The starting design is a 126-residue nanobody set against a beta/gamma crystallin domain-containing protein from an unclassified Streptomyces. Every structure and outcome here is computed, and none rests on a binding measurement.

Target: MSGALMRGAGVAAVALLTTLATTLPAHAINRTDCGNRDDFLAVYTYDSHILCFANAGEVNVAIYQPMYIKTGNNVVRVRYRPGMNAPAIEAGVGKWSSYSFQQEWKLPLQPPHKLEWIKIH

Starting nanobody: QVQLVESGGGLVQAGGSLRLSCAVSGRISSTSATGWFRQAPGKEREFVATISRNGSIELYADSVKGRFTISRDTAKNMVFLQMNSLKIEDTALYYCAVLVDPSGRHGATASTYDYWGQGTQVTVSS

This is the structural model for those sequences.
């Protein structure tokens, strides 16, 4: 009698919950502490913030006045707006590379409006 | 003196594909970028896509992302624009352009590009 109760509750609940719990290791792209690491995606802003991201995936963001990125050990795509009413631009950037959002050096300096989306491959 | 010759334009049905080619000749610095711009009648020239010389940086206008792919054959000094899932609003004269910059900068603003081709017409019909 007690073995059927333990078997039914333990097997069904543990197998379903454990299967769902053990399938959660899929890492989503996340903010992380930059530390002294250079292998993360690092986003630098004109207001002197450095935001680091790890793990493959994509995320919508609202990072204002983005200055440049360093991709570290990541192949990256980003979408950003050069100005508040400007069409968005999507950039693909390979590993161990820098990309300046202010690529228009022949024009007066104007901080880009917003980084809207990040993908790490 | 850099010369640019576009090819591959034409008439295509909506949902179809075209591949544009840009042959680049002449002296180009090692830090240049090559891109595509387009102009529909009565509209301003708009950015489409650009690729850095070594191919590590690709830029796309949001209106073409996921549909268009820029690529480069460095040995042949050619740049390509693969255009898939074409829409009527993609109808335009497509220009190849080169930005020469010793610092390797490039961008999406037409006025910063130094050399231009004559353009190739893309017409998307319903």
């Amino acid at each position: 009698m007690s073995g059927a109760l333990m078997r039914g509750a333990g097997v069904a609940a543990v197998a379903l919950l454990t299967t769902l719990a053990t399938t959660l290791p899929a890492h989503a792209i996340n903010r992380t502490d930059c530390g002294n690491r250079d292998d993360f995606l690092a986003v630098y802003t004109y207001d002197s913030h450095i935001l680091c991201f790890a793990n493959a995936g994509e995320v919508n963001v609202a990072i204002y006045q983005p200055m440049y990125i360093k991709t570290g050990n990541n192949v990256v795509r980003v979408r950003y707006r050069p100005g508040m009413n400007a069409p968005a631009i999507e950039a693909g950037v390979g590993k161990w590379s820098s990309y300046s959002f202010q690529q228009e050096w022949k024009l007066p300096l104007q901080p880009p409006h917003k980084l809207e989306w990040i993908k790490i491959h | 003196q850099v010369q640019l010759v576009e090819s591959g334009g034409g008439l295509v049905q909506a949902g179809g594909s075209l591949r544009l080619s840009c042959a680049v000749s002449g002296r180009i610095s090692s830090t240049s970028a090559t891109g595509w711009f387009r102009q529909a009648p009565g509209k301003e020239r708009e950015f489409v896509a650009t690729i850095s010389r070594n191919g590590s940086i690709e830029l796309y206008a949001d209106s073409v992302k996921g549909r268009f792919t820029i690529s480069r054959d460095t040995a042949k000094n050619m740049v390509f624009l693969q255009m898939n899932s074409l829409k009527i609003e993609d109808t335009a004269l497509y220009y190849c352009a080169v930005l020469v910059d010793p610092s390797g900068r490039h961008g999406a603003t037409a006025s910063t590009y130094d050399y231009w081709g004559q353009g190739t017409q893309v017409t998307v019909s319903s």

Numbering runs sequentially along each chain, without an antibody scheme. CDR2 and the adjoining framework lie along a target strand, where binder Ser56, Glu58, Tyr60 and Asp62 make backbone hydrogen bonds with target Gly94, Gly92, Glu90 and Ala88, respectively. Binder Ile57 and Leu59 pack on target Tyr99, and binder Lys65 forms a salt bridge with target Glu90. CDR3 meets the target loop from Gln103 to Lys106.

This design is the first baseline. Each variant changes the binder and is compared with the current baseline, the best design so far.

## Variant 1: p.Arg105Ser

Consider p.Arg105Ser, which shortens a CDR3 side chain packed on target Trp105. In prediction, it tends to worsen binding greatly. No reliable pose emerges. Arginine can lay its long chain and charged tip across an aromatic ring, and this version of the loop may depend on that support.

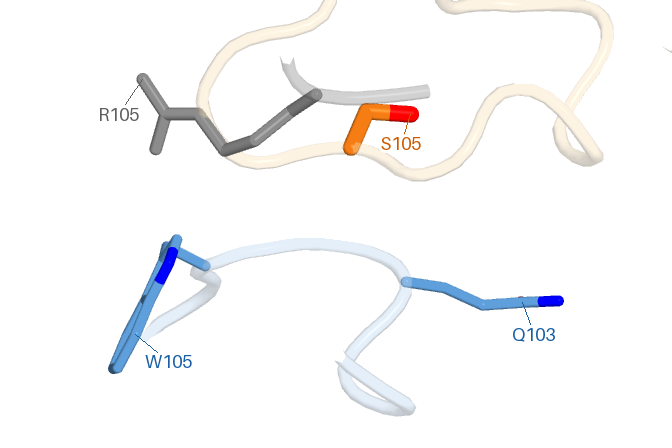
Binder p.Arg105Ser near target Gln103 and Trp105, with the old side chain gray, the new one orange and target residues blue. Only one of the repeated predictions is pictured each time, with dashes for its possible hydrogen bonds; the text goes by what most predictions agree on, which may be fewer bonds.

## Variant 2: p.Ala108Ile

The change p.Ala108Ile enlarges a CDR3 residue that only grazes target Ile89 and Glu104. From what the model says, it likely diminishes binding. The binder's placement becomes uncertain, perhaps because a branched side chain is awkward where a methyl group fits.

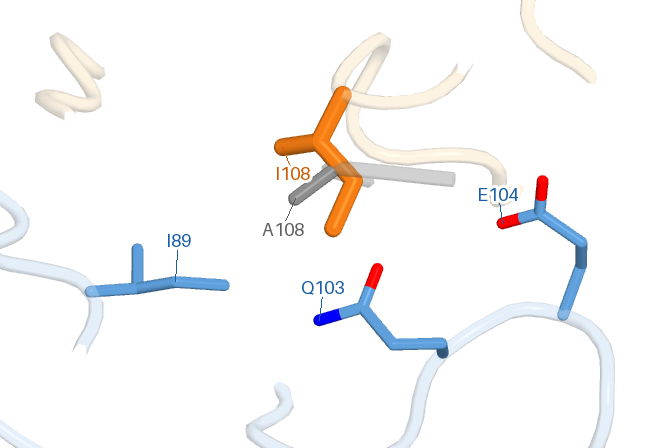
Binder p.Ala108Ile beside target Ile89, Gln103 and Glu104.

## Variant 3: p.Arg105Tyr

Here p.Arg105Tyr puts an aromatic ring in place of the arginine resting on target Trp105. If it is made, the binder is expected to bind much worse. No dependable pose results, suggesting that a ring cannot simply stand in for arginine's flexible reach and charge.

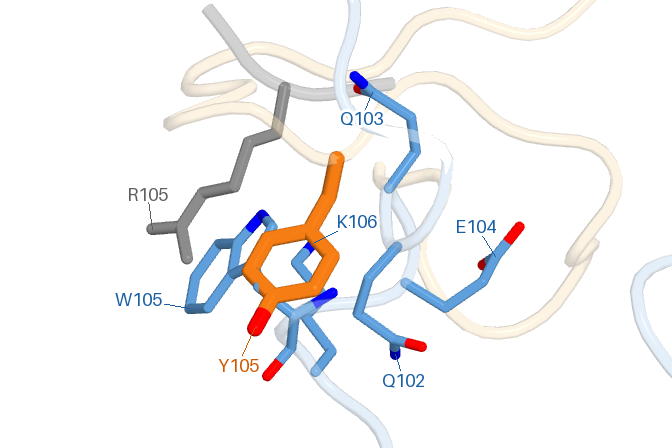
Binder p.Arg105Tyr, laid onto the baseline pose, with target Gln102 through Lys106.

## Variant 4: p.Glu58Asn and p.Gly107Thr

Binder Glu58 pairs its backbone with target Gly92, while binder Gly107 just brushes target Gln103. Our model suggests that p.Glu58Asn with p.Gly107Thr severely hinders recognition of the target. The complex cannot be placed with confidence. Either the lost charge or the added branching could be responsible.

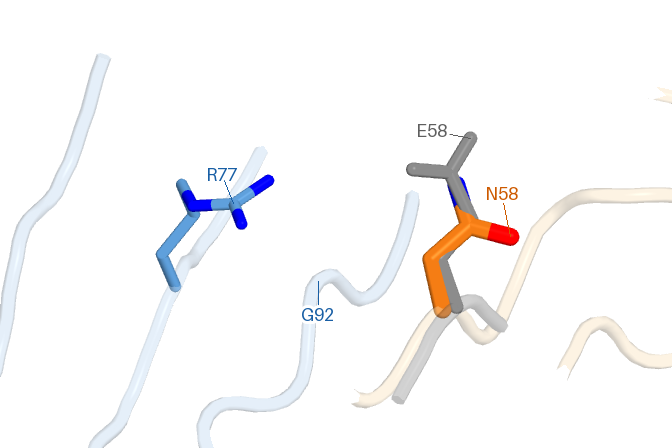
Binder p.Glu58Asn, laid onto the baseline pose, near target Arg77 and Gly92.

## Variant 5: p.Gly107Ser

Consider p.Gly107Ser, which gives a small polar side chain to the glycine skimming target Gln103. It is predicted to improve binding, and becomes the baseline.

The serine hydrogen-bonds to the backbone and side chain of target Gln103 and packs on target Trp105. The bond to target Glu104 passes from binder Thr109 to Ser111, while binder Thr112 leaves target Lys106 for Trp105. A compact hydroxyl probably suits this polar spot, and serine may also steady the loop.

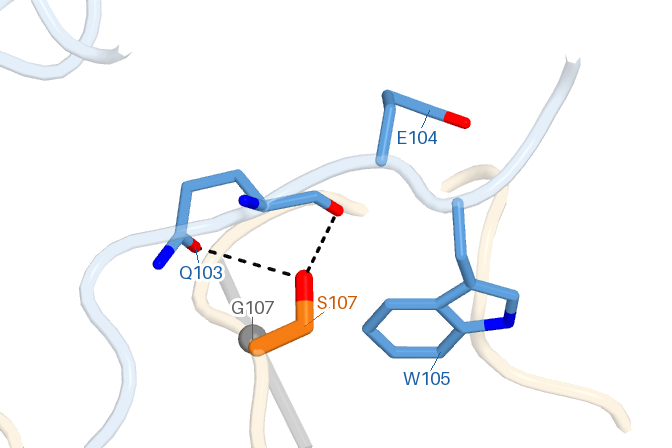
Binder p.Gly107Ser with target Gln103, Glu104 and Trp105.

## Variant 6: p.Ser56Ala and p.Arg105Ser

This variant pairs p.Ser56Ala, at the backbone bond to target Gly94, with p.Arg105Ser, at the contact with target Trp105. From what the model says, the pair likely diminishes binding sharply. No trustworthy pose remains. The arginine change did similar harm alone earlier, so little can be inferred about the alanine.

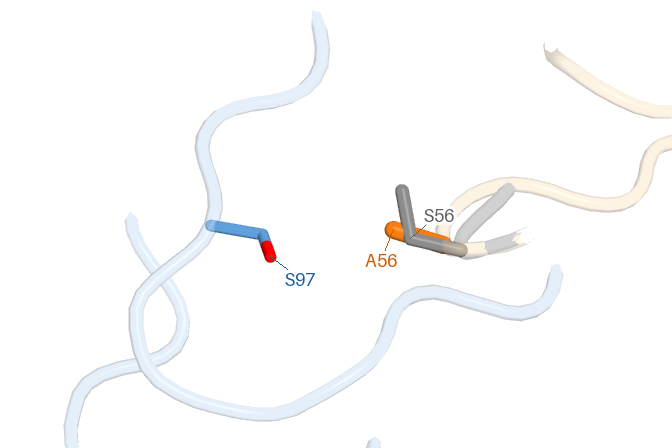
Binder p.Ser56Ala near target Ser97.

## Variant 7: p.Ser103Gly and p.Ser111Gly

Binder Ser103 has no lasting target contact, whereas binder Ser111 hydrogen-bonds to target Glu104. If p.Ser103Gly and p.Ser111Gly are made, the binder is predicted to bind worse. Neither glycine holds a steady contact. The missing bond or a floppier CDR3 could explain the decline.

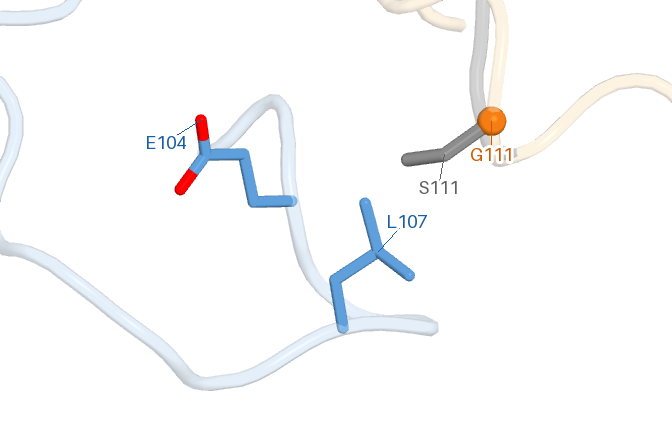
Binder p.Ser111Gly near target Glu104 and Leu107.

## Variant 8: p.Arg105Leu

With p.Arg105Leu, a purely hydrophobic side chain replaces the arginine lying against target Trp105. Our model suggests that this strongly hinders recognition. The pose is unresolved, so hydrophobicity alone apparently cannot supply what arginine gives this loop.

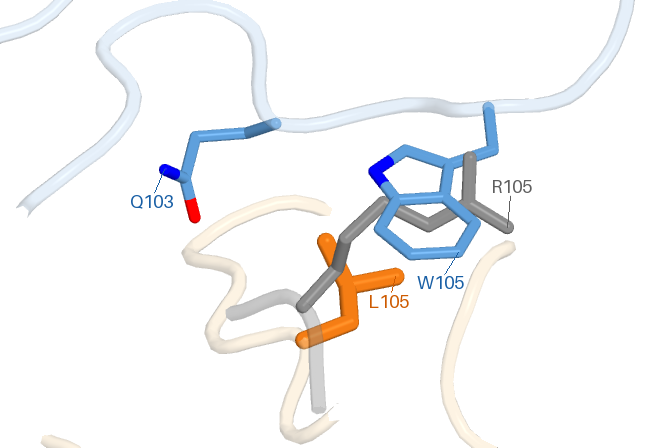
Binder p.Arg105Leu with target Gln103 and Trp105.

## Variant 9: p.Ser56Gln and p.Ile57Leu

Consider p.Ser56Gln with p.Ile57Leu, at CDR2 residues that respectively bond to the backbone of target Gly94 and pack on target Tyr99. Together they tend to worsen predicted binding greatly.

The backbone bond survives, and the leucine touches target Val93 as well as Tyr99. In CDR3, binder Ser111 loses target Glu104, and binder Thr112 returns from target Trp105 to Lys106. These contacts hardly explain so large a decline.

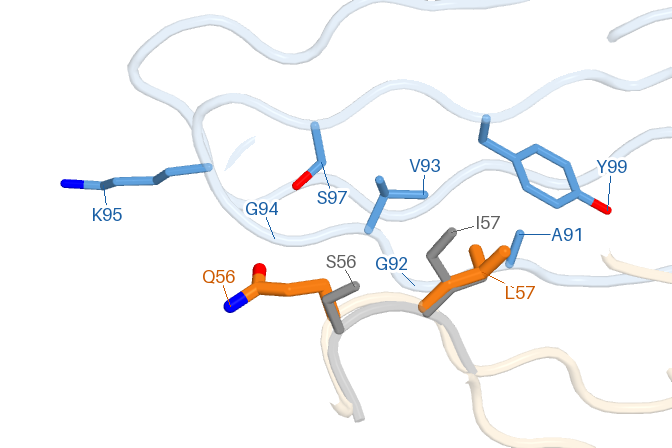
Binder p.Ser56Gln and p.Ile57Leu along target Ala91 through Lys95, with target Ser97 and Tyr99.

## Variant 10: p.Gly104Asp

The change p.Gly104Asp adds a charge at a CDR3 position with no steady target contact. From what the model says, it likely diminishes binding by a wide margin. No convincing pose is found. With its present neighbours, this position may need glycine's backbone freedom.

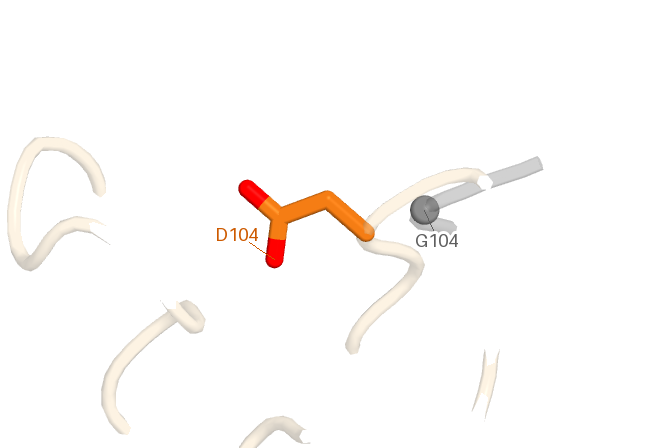
Binder p.Gly104Asp, with no target residue close enough to draw.

## Variant 11: p.Glu58His and p.Thr109Phe

Binder Glu58 is backbone-paired with target Gly92, and binder Thr109 packs on target Gln103. If p.Glu58His and p.Thr109Phe are made, the binder is expected to bind far worse. Its position becomes uncertain. Either ring might fit poorly, and their effects cannot be separated.

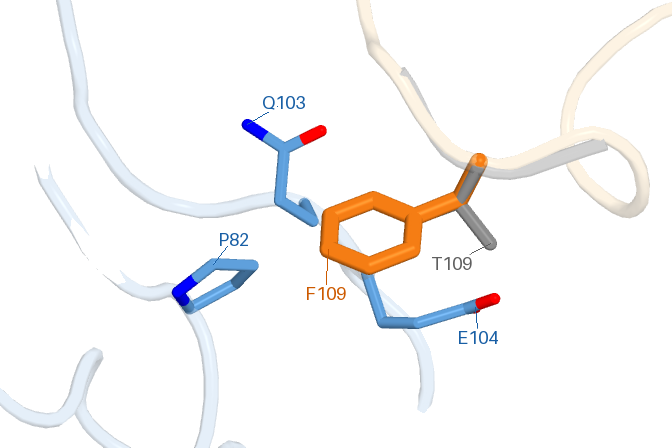
Binder p.Thr109Phe, laid onto the baseline pose, near target Pro82, Gln103 and Glu104.

## Variant 12: p.Arg105Ser

Now p.Arg105Ser removes the arginine on target Trp105 as the sole change to the Ser107 baseline. Our model suggests that it greatly hinders recognition. Again there is no reliable pose, so binder Ser107 apparently cannot compensate.

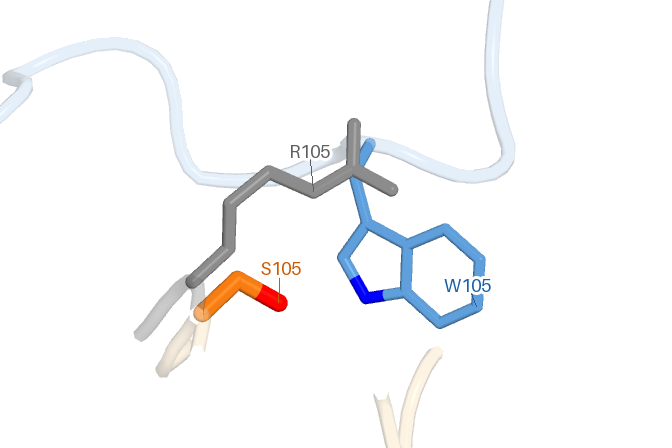
Binder p.Arg105Ser beside target Trp105.

## Variant 13: p.Arg105Ser and p.Ala108Ile

Consider p.Arg105Ser with p.Ala108Ile. The arginine rests on target Trp105, while the alanine now packs on target Ile89 and makes a backbone hydrogen bond to target Gln103. The pair is predicted to worsen binding.

Binder Ser105 only grazes target Gln102, and binder Ile108 keeps the Ile89 packing without the hydrogen bond. Binder Phe47 gains contact with target Ile89, but binder Lys65 loses its salt bridge and binder Leu99 leaves target Trp105. The added packing probably cannot repay these losses.

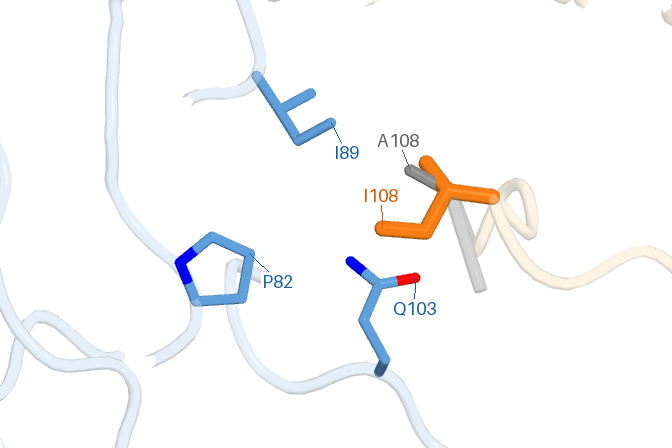
Binder p.Ala108Ile with target Pro82, Ile89 and Gln103.

## Variant 14: p.Arg53Tyr

The change p.Arg53Tyr replaces a CDR2 arginine that has no persistent target contact. From what the model says, it likely enhances binding, and it joins p.Gly107Ser in the baseline.

The tyrosine makes no steady contact either. However, binder Asp101 packs on target Trp105, binder Arg105 hydrogen-bonds to target Gln102, and binder Ser107 packs on target Gln103. The benefit seems indirect, perhaps through the positioning of CDR3.

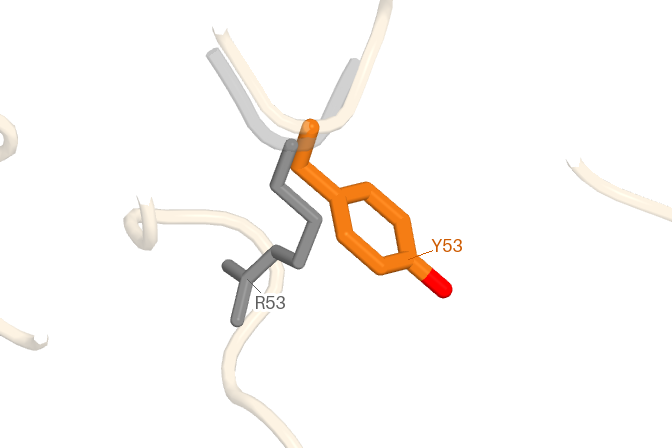
Binder p.Arg53Tyr, with no target residue near enough to draw.

## Variant 15: p.Thr31Asn and p.Arg105Ser

Binder Thr31 in CDR1 has no steady target contact, while binder Arg105 touches target Gln102 and Trp105. If p.Thr31Asn and p.Arg105Ser are made, the binder is predicted to bind much worse.

The asparagine gains no contact, and the serine keeps Trp105 but loses the Gln102 bond. Binder Thr109 and Thr112 also release target Gln103 and Trp105, respectively. Earlier variants make the serine the likelier cause, although it is not isolated here.

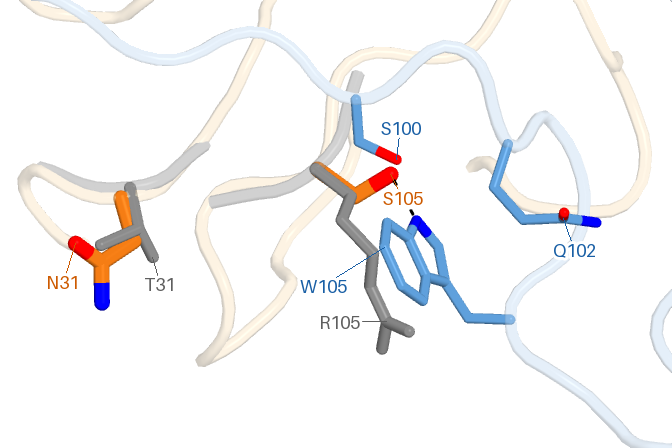
Binder p.Arg105Ser and p.Thr31Asn, with target Ser100, Gln102 and Trp105.

## Variant 16: p.Arg105Ser and p.His106Pro

This variant combines p.Arg105Ser, at the contacts with target Gln102 and Trp105, and p.His106Pro, at a histidine lightly touching target Tyr99, Ser100, Gln102 and Gln103. Our model suggests that the pair enhances recognition, and both changes enter the baseline.

Binder Ser105 hydrogen-bonds to the backbone of target Ser100, binder Pro106 packs on target Tyr99, and both use their backbones to bond to target Gln103. Binder Ser107 gives up its Gln103 hydrogen bonds. Binder Leu99 moves from target Trp105 to Lys106, which binder Thr112 also engages, and binder Thr109 reaches target Leu107.

Proline restricts the backbone and may favor a loop shape in which serine is useful. It is not tested alone, so the credit belongs to the pair.

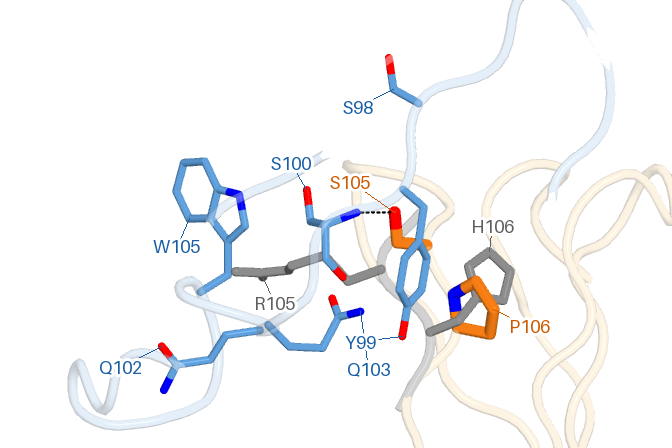
Binder p.Arg105Ser and p.His106Pro among target Ser98, Tyr99, Ser100, Gln102, Gln103 and Trp105.

## Variant 17: p.Gly104Asp and p.Thr112Gly

Consider p.Gly104Asp with p.Thr112Gly. Binder Gly104 lacks a steady contact, while binder Thr112 packs on target Lys106 and Leu107 and makes a backbone bond to the lysine. The pair tends to worsen predicted binding.

The aspartate merely brushes target Ser98 and Ser100, and the new glycine holds nothing steadily. Binder Leu99, Ser107 and Thr109 lose packing, though Thr109 gains a bond to target Gln103. Removing the threonine plausibly loosens this end of CDR3.

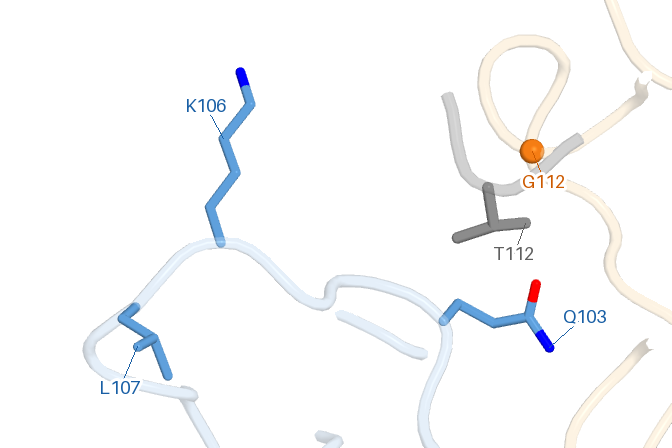
Binder p.Thr112Gly near target Gln103, Lys106 and Leu107.

## Variant 18: p.Gly104Asp

Here p.Gly104Asp alone replaces that same glycine, which has no steady target contact. From what the model says, it likely has little effect on binding, and the baseline stays.

The aspartate finds no lasting partner, while binder Ser105 adds a hydrogen bond to target Gln103. This points to p.Thr112Gly as the main cost in variant 17. The contrast with variant 10 suggests that tolerance for aspartate depends on the surrounding loop.

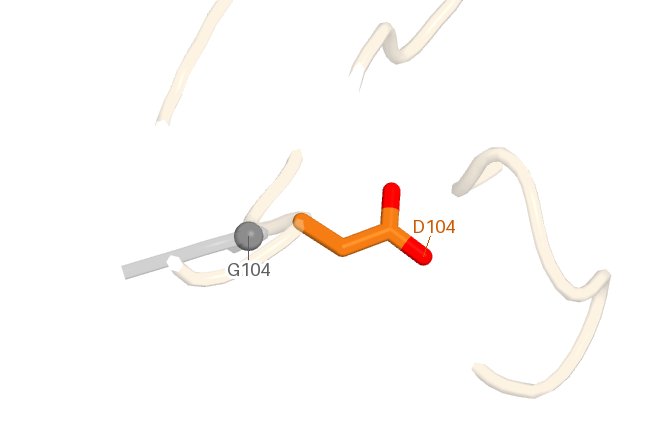
Binder p.Gly104Asp, with no target residue within drawing range.

## What this target wants

The best design is variant 16, carrying p.Arg53Tyr, p.Arg105Ser, p.His106Pro and p.Gly107Ser. Its modelled interface is confident, and its predicted binding is far better than the starting design's.

Final nanobody: QVQLVESGGGLVQAGGSLRLSCAVSGRISSTSATGWFRQAPGKEREFVATISYNGSIELYADSVKGRFTISRDTAKNMVFLQMNSLKIEDTALYYCAVLVDPSGSPSATASTYDYWGQGTQVTVSS

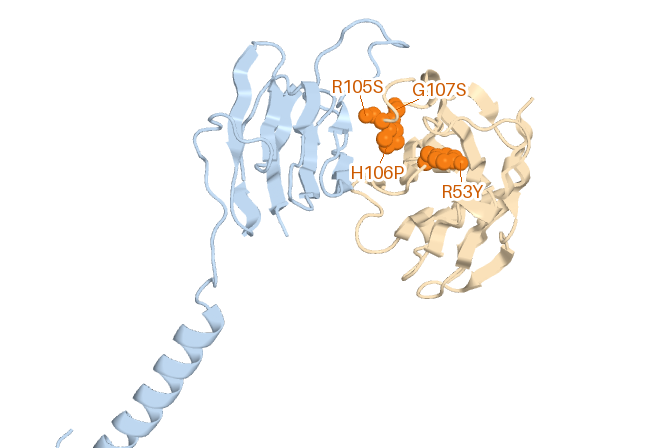
The final complex, with the target pale blue, the binder pale orange and the changed side chains as orange spheres.

The predictions favor a binder that pairs its backbone with target Ala88, Glu90, Gly92 and Gly94. Hydrophobic binder residues Phe47, Ile57, Leu59 and Ala108 cover target Ile89, Ala91, Val93 and Tyr99. Binder Lys65 and Asp114 supply opposite charges to target Glu90 and Lys106.

In CDR3, the predictions favor compact Ser105, Pro106 and Ser107 around target Tyr99, Ser100 and Gln103, with binder Asp101 on target Trp105 and binder Thr112 against target Lys106 and Leu107. They also favor tyrosine at binder position 53, outside the contact surface.

They disfavor replacing binder Arg105 while His106 remains, enlarging Ala108 to isoleucine, and trimming Thr112 to glycine. Changes at binder positions 56 to 58 also fare poorly, though they are tested only in pairs.